# Substitutions in a nanobody directed at a DUF3060 domain

The surface covered by the nanobody, on a DUF3060 domain-containing protein from Mycolicibacterium, consisted of short strands and their adjoining loops. It combined a hydrophobic patch of valine, phenylalanine and proline with a polar stretch of aspartates, hydroxyl groups and exposed backbone. All structures were modelled, and effects on binding were computed from those models rather than measured.

Target sequence: MAAAGVIALPLALTVGMPGAAAKNGDTHVTGQGIEQTLDCNNSTLFVNGTDIHVNALGTCWAVTVQGSSNVVVADNVINDITVYGYDQTVFYKNGDPLLVDRGRELQMTNQIARVPA

Starting nanobody: QVQLVESGGGLVQAGGSLRLSCAASGSVSSLKQIGWYRQAPGKERELVAAIIISNGVLYYADSVKGRFTISRDNAKNTVYLQMNSLKPEDTAVYYCAARSRYSDYTYWGQGTQVTVSS

The predicted pose of the binder on its target:
């Protein structure tokens, strides 16, 4: 059925996809028991450790979380949220990122959830 | 299994205060998150406030920041929502909700009505 294969790129995509080629490097938060508020400034936020809490203001290009029991609250995420490990929580308020939960073992889950602004 | 029982709802004048309670029982040591959702007529249920139990991180929706305070009494396995400076827009059924660290399942209470009149 060839008609169903038409690429339905809405006209909005022709307005330019902001941020796809404009990500602003990487932001790293690594350690144990860290609590930090930061401006993501269109970077990729990497959180690696245990019991880290990041309040990520502004726009993150992406969020990647590794380890255990980390919590990220992000204002806006563009491209993706990717979580490894277990017992992780990522709340995001805006954006339409691809959500990828690669957590396994220990039967402990991760949570990636859109929450009200 | 976790059971959640809400109390404290009612009718209150704008500018007033209410305190909601959620008593948790059962496998409470497995919980990673407990919090409050609300649902106004014709609207979707929305998260209002939550505690991430493992590290005590708090979340508040912008519409309630500065007016609502979530807290937990670990000895009683009870979570509270202190609601101050209530507005008619806060009128909703308030639900206690909890999530175990071992599943994607959300436990829900029965809900308690909060009505704020002007």
């Amino acid at each position: 059925m060839a008609a169903a294969g038409v690429i339905a790129l809405p006209l909005a995509l022709t307005v330019g996809m902001p941020g796809a080629a404009a990500k602003n490097g990487d932001t790293h938060v690594t350690g144990q028991g860290i609590e930090q508020t930061l401006d993501c400034n269109n970077s990729t936020l990497f959180v690696n450790g245990t019991d880290i809490h990041v309040n990520a203001l502004g726009t993150c290009w992406a969020v990647t979380v590794q380890g255990s029991s980390n919590v990220v609250v992000a204002d806006n995420v563009i491209n993706d949220i990717t979580v490894y490990g277990y017992d992780q929580t990522v709340f995001y308020k805006n954006g339409d990122p691809l959500l990828v939960d690669r957590g396994r073992e220990l039967q402990m889950t991760n949570q990636i959830a859109r929450v009200p602004a | 299994q976790v059971q959640l029982v809400e109390s404290g709802g009612g009718l209150v004048q704008a500018g007033g205060s209410l305190r909601l309670s959620c008593a948790a029982s059962g496998s409470v040591s497995s919980l990673k998150q407990i919090g409050w959702y609300r649902q106004a007529p014709g609207k979707e249920r929305e998260l209002v406030a939550a505690i991430i139990i493992s590290n005590g991180v708090l979340y508040y929706a912008d519409s309630v920041k500065g007016r609502f305070t979530i807290s937990r009494d670990n000895a009683k396995n009870t979570v509270y929502l202190q609601m101050n400076s209530l507005k008619p827009e806060d009128t909703a059924v308030y639900y206690c909700a909890a999530r175990s660290r071992y599943s994607d399942y959300t436990y829900w209470g029965q809900g308690t009505q909060v009505t704020v009149s002007s």

Numbering is sequential along each chain, and all substitutions refer to the binder. Each variant was built on and compared with the working design, the best obtained up to that point.

## CDR3 and the hydrophobic patch

The R99Y+S100D variant was predicted to bind far worse than the starting design. In CDR3, R99 had rested against target Q111 and hydrogen-bonded to the backbone of target N110, while S100 only grazed target T109. The variant had no reliable pose, and this comparison could not separate the substitutions.

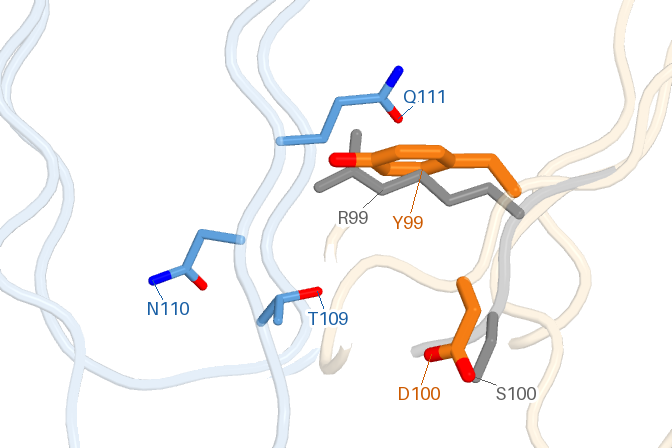
R99Y+S100D overlaid on the earlier pose, with old side chains gray, new ones orange and target T109, N110 and Q111 blue. The close-ups each come from a single predicted structure, whose polar contacts are dashed; only those that persist from model to model count as bonds in the text.

Predicted affinity after Y59R was greatly reduced. Y59 of CDR2 had lain against target F91, V115 and P116, hydrogen-bonding to the proline's backbone. No dependable complex emerged with arginine, whose charge presumably suited this nonpolar patch poorly.

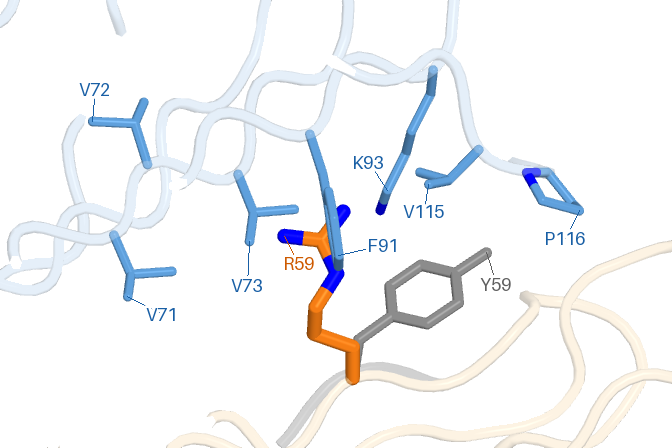
Y59R overlaid on the earlier pose, near target F91, K93, V115 and P116.

The S100D variant engaged the target far less strongly in the model than the working design did. Although serine had scarcely reached target T109, aspartate alone left the pose uncertain, a result the direct contacts did not explain.

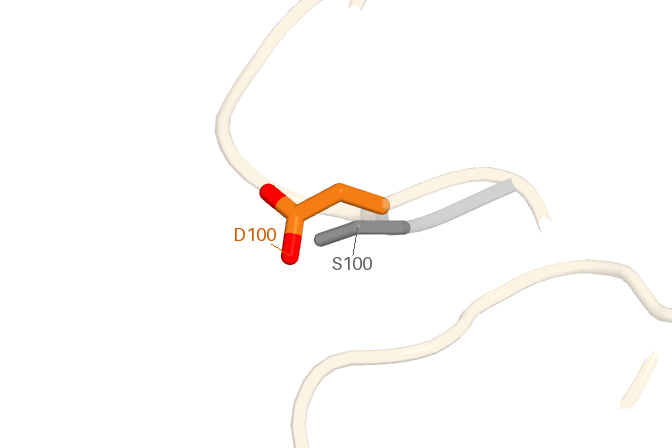
S100D, with no target residue near enough to be drawn.

## CDR1 and target D87

The K32R+S100N variant was predicted to bind better and became the working design. Like the lysine, R32 formed a salt bridge with target D87 and hydrogen bonds to target T89 and the Q88 backbone. It also reached target N110 and the T109 backbone, plausibly because a guanidinium group donates hydrogen bonds in several directions. Binder position 100 remained peripheral.

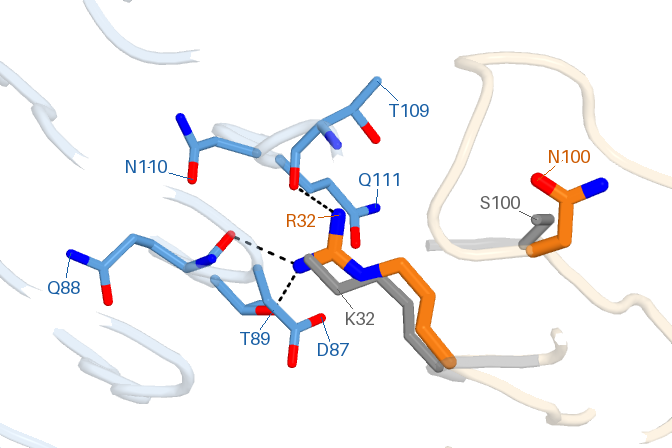
K32R+S100N with target D87, Q88, T89, T109 and N110.

Computed affinity after R32K fell sharply. Lysine kept the salt bridge to target D87 but lost the arginine's other partners, and the pose shifted at the expense of CDR2 and CDR3 contacts. Because binder N100 was retained, this reversal pointed to arginine as the source of the preceding gain.

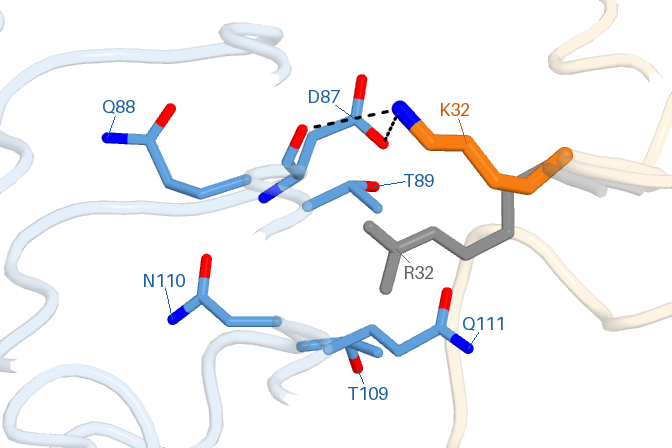
R32K with target D87, Q88, T89 and T109.

The R32K+D104Y variant was expected to engage the target far less strongly than the working design. Binder D104 had made little contact, whereas Y104 leaned on target R104, T109 and N110 and hydrogen-bonded to target D101 and nearby backbone. These additions came with losses: K32 no longer reached target T109, and binder N55 released the backbone of target S69.

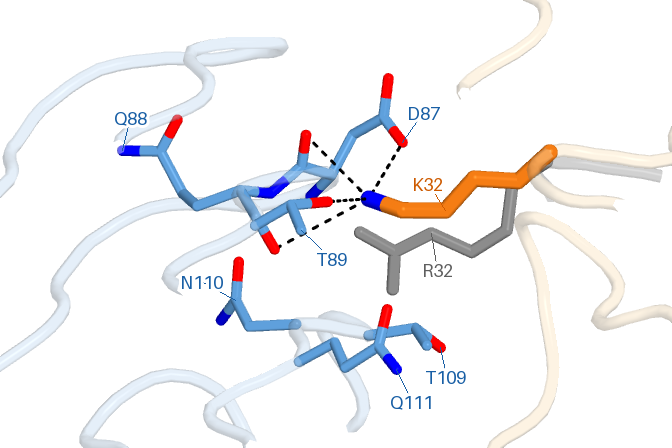
The R32K substitution with target D87, T89, T109 and N110.

## Aromatic side chains across CDR2 and CDR3

The R99Y variant was predicted to bind far worse. Arginine had lain against target Q111, and tyrosine gave no trustworthy pose. A rigid ring may have fitted badly where a flexible, charged chain had been accommodated.

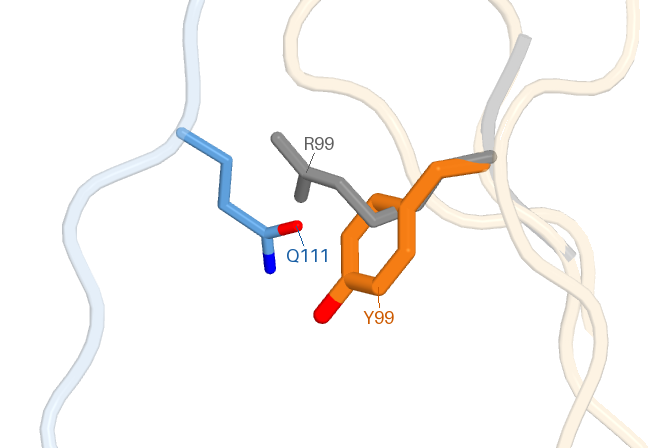
R99Y overlaid on the earlier pose, beside target Q111.

Modelled affinity after Y59G was reduced. Without the ring that had covered target F91 and V115, the nanobody adopted a different pose, in which G59 merely brushed target N42, W61 and I78. This suggested that the tyrosine helped to fix the binder's orientation.

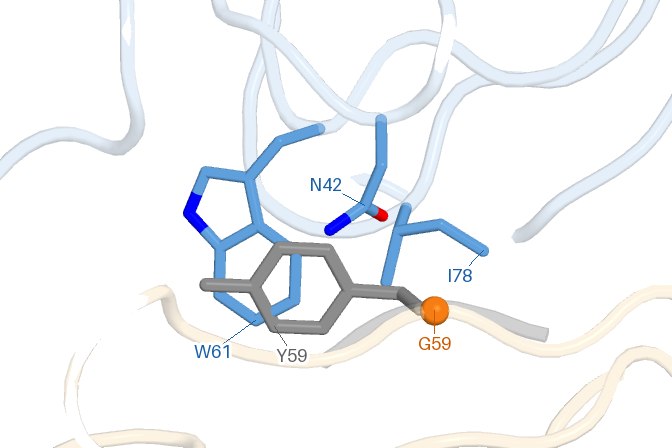
Y59G with the old binder overlaid on the new pose, near target N42, W61 and I78.

The D104Y variant engaged the target less strongly in the prediction than the working design did. Tyrosine again reached target D101, R104 and T109, where aspartate had contributed little contact, but binder R32 parted from target N110 and binder I52 from target F91. Accommodating the ring may have disturbed more useful interactions.

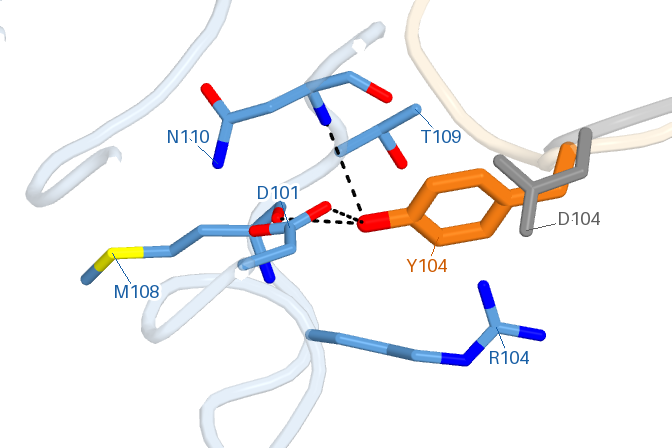
D104Y with target D101, R104, M108, T109 and N110.

The Y102F variant was computed to bind far worse. Y102 had contacted target M108 and hydrogen-bonded through its backbone to target R104; phenylalanine only skimmed target T109. Since that bond did not involve the deleted hydroxyl, the effect may have been indirect, through the conformation of CDR3.

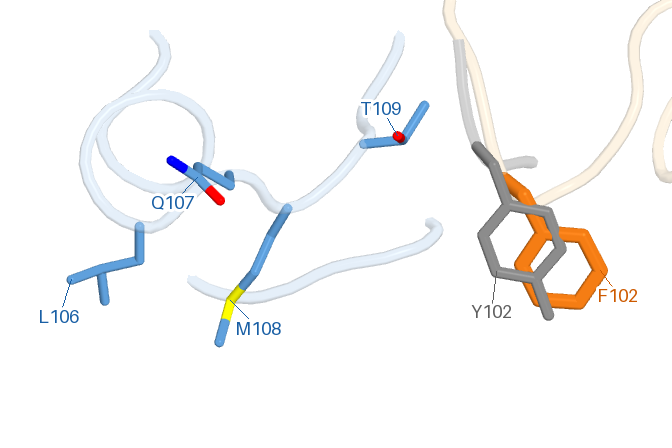
Y102F with target L106, Q107, M108 and T109.

## The CDR2 tip and target S69

Predicted affinity after N55H dropped steeply. Asparagine's hydrogen bond to the backbone of target S69 gave way to packing against target D51, I52 and V71. The bulkier ring apparently could not compensate for a well-placed amide.

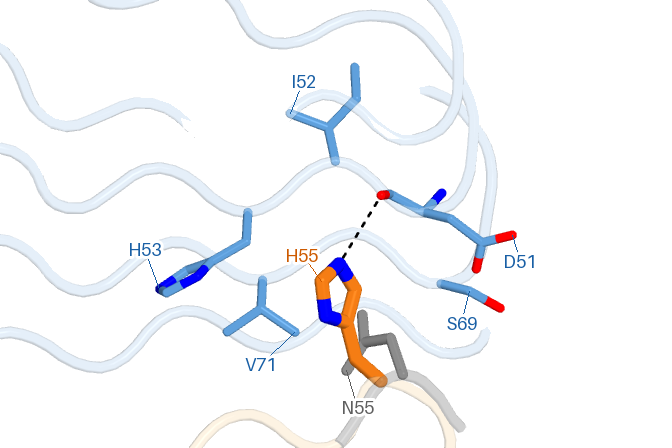
N55H with target D51, I52, S69 and V71.

The S54R variant was predicted to engage the target more strongly than the working design, and was carried forward. Serine had hardly reached the surface, whereas arginine formed a salt bridge with target D51 and a hydrogen bond with target S69. Neighbouring binder N55 also gained a bond to that aspartate. This polar network probably outweighed the packing lost at target F91 and N110.

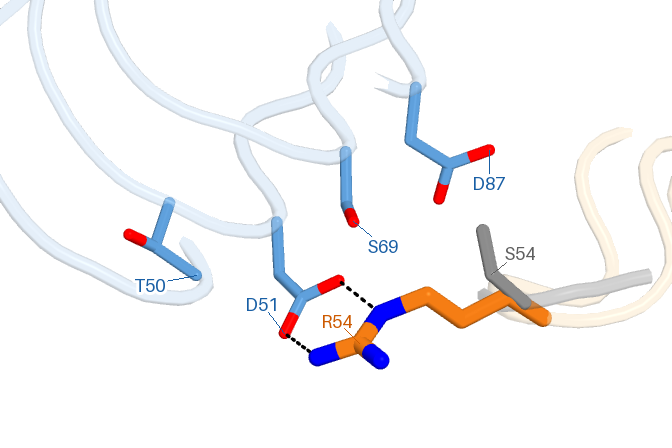
S54R with target T50, D51, S69 and D87.

## The target strands and adjoining loops

The R32K variant, now in the presence of R54, was expected to bind far worse. Arginine had linked target D87, T89 and Q111, and lysine yielded no reliable complex. Positive charge alone thus appeared insufficient here.

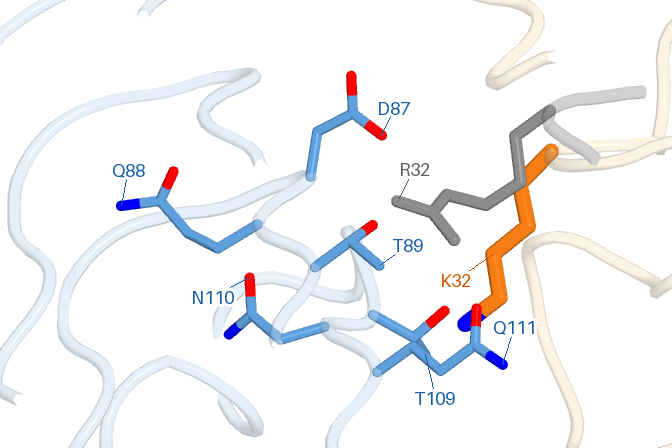
R32K with target D87, T89 and Q111.

Computed affinity after R99Y+D104Y was much reduced. Y104 reached target D101, R104 and T109, but Y99 retained little of the arginine's contact with target Q111. The pose shifted, and binder Q33 lost its hydrogen bond to the same glutamine.

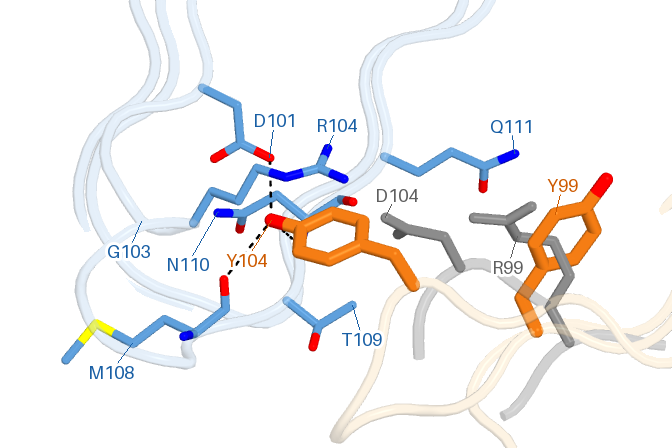
R99Y+D104Y with target D101, R104, T109 and Q111.

With R99Y alone, the modelled binder engaged the target far less strongly than the working design did. Replacing the arginine beside target Q111 again left no credible pose, so the added salt bridge in CDR2 had evidently not made it dispensable.

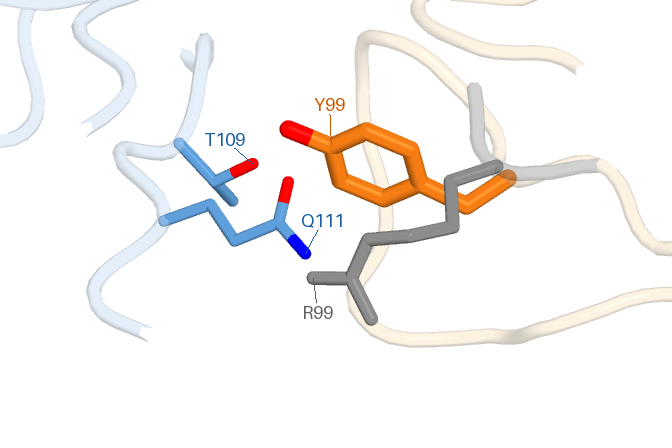
R99Y overlaid on the earlier pose, near target T109 and Q111.

The Y59I variant was predicted to bind far worse and could not be placed with confidence. Isoleucine is hydrophobic, but its short, branched chain probably could not span target F91 and V115, and it has no hydroxyl to offer the target P116 backbone.

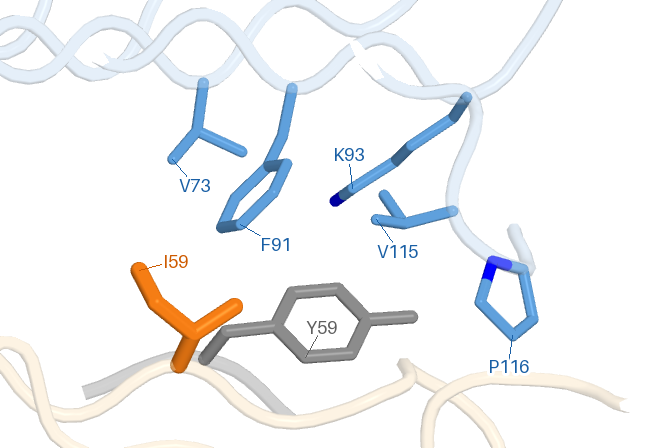
Y59I with target V73, F91, V115 and P116.

Predicted affinity after N100S improved, and the restored serine was kept in the working design. Neither residue made more than glancing contact with target T109. Elsewhere, binder R32 exchanged its hydrogen bonds to target T89 and Q111 for bonds to T109, and binder I52 regained target F91. The smaller side chain may have let the surrounding loops settle more favorably.

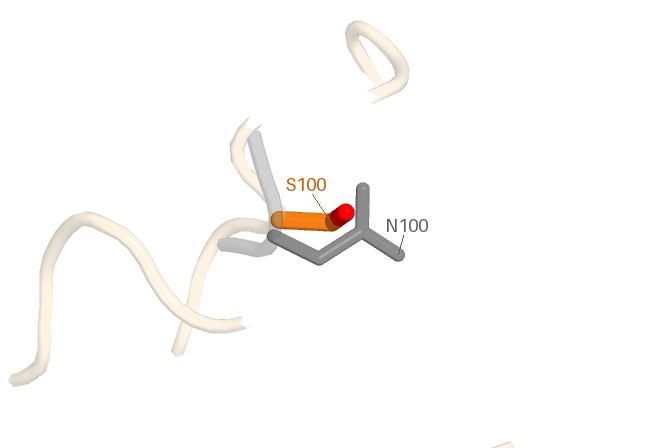
N100S, with no target residue within drawing range.

On this background, the R99Y+D104Y variant was computed to engage the target less strongly than the working design. Y104 added contacts around target D101 and R104, but Y99 hardly met target Q111, to which binder Q33 again lost its bond. Binder R32 also turned from target T109 back to T89 and Q111.

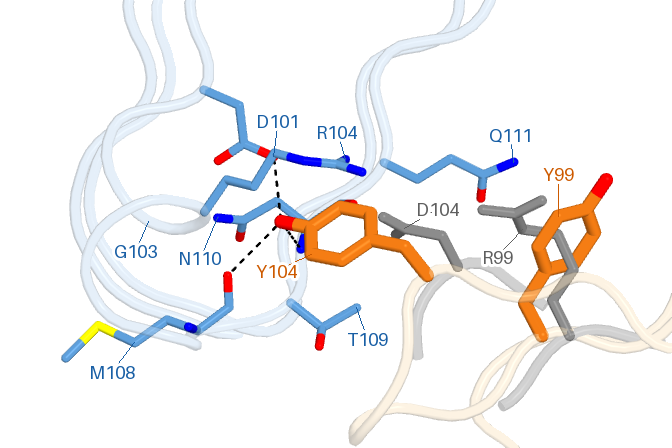
R99Y+D104Y with target D101, R104, M108, N110 and Q111.

The N55E variant was predicted to bind far worse, with no dependable pose. Asparagine had hydrogen-bonded to target D51 and the S69 backbone while touching V71. Glutamate is longer, lacks the amide donor and would probably be repelled by that aspartate.

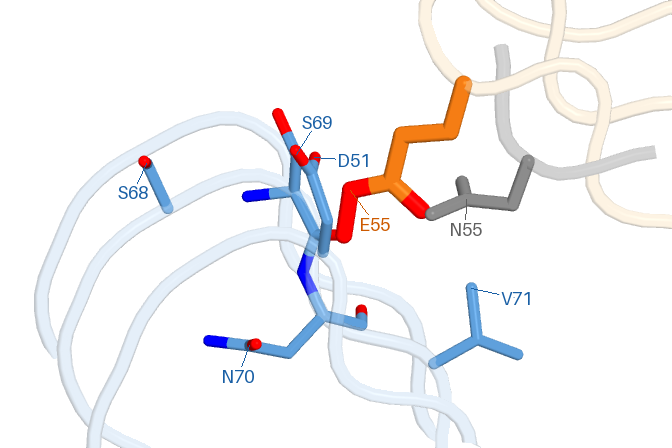
N55E with target D51, S69 and V71.

## The interface as a whole

The best design differed from the starting nanobody by K32R+S54R and was predicted to bind far better than it, with a confidently modelled interface.

Final nanobody: QVQLVESGGGLVQAGGSLRLSCAASGSVSSLRQIGWYRQAPGKERELVAAIIIRNGVLYYADSVKGRFTISRDNAKNTVYLQMNSLKPEDTAVYYCAARSRYSDYTYWGQGTQVTVSS

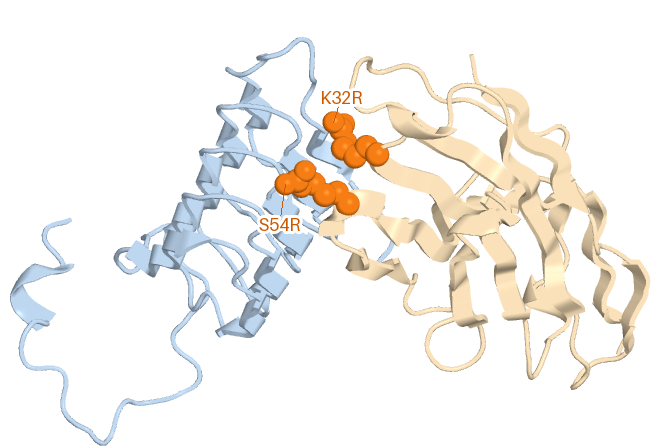
The final complex, with the target pale blue, the binder pale orange and the K32R and S54R side chains as orange spheres.

The predictions favored arginine at binder positions 32 and 54, paired with target D87 and D51 respectively and hydrogen-bonded to nearby polar groups. Lysine was a poor replacement at 32. On the hydrophobic patch of target F91, V115 and P116, they favored binder Y59 over arginine, glycine or isoleucine. Binder position 55 was better served by asparagine's small amide than by histidine or glutamate.

In CDR3, the models preferred R99 against target Q111, a small, neutral serine at 100, and Y102, with its hydroxyl intact, beside target M108. They disfavored aspartate or asparagine at 100 and tyrosine at 99 or 104. The ring at 104 added contacts in every variant that carried it, yet none was predicted to improve, which argued against adding bulk at the edge of this interface at the cost of established interactions.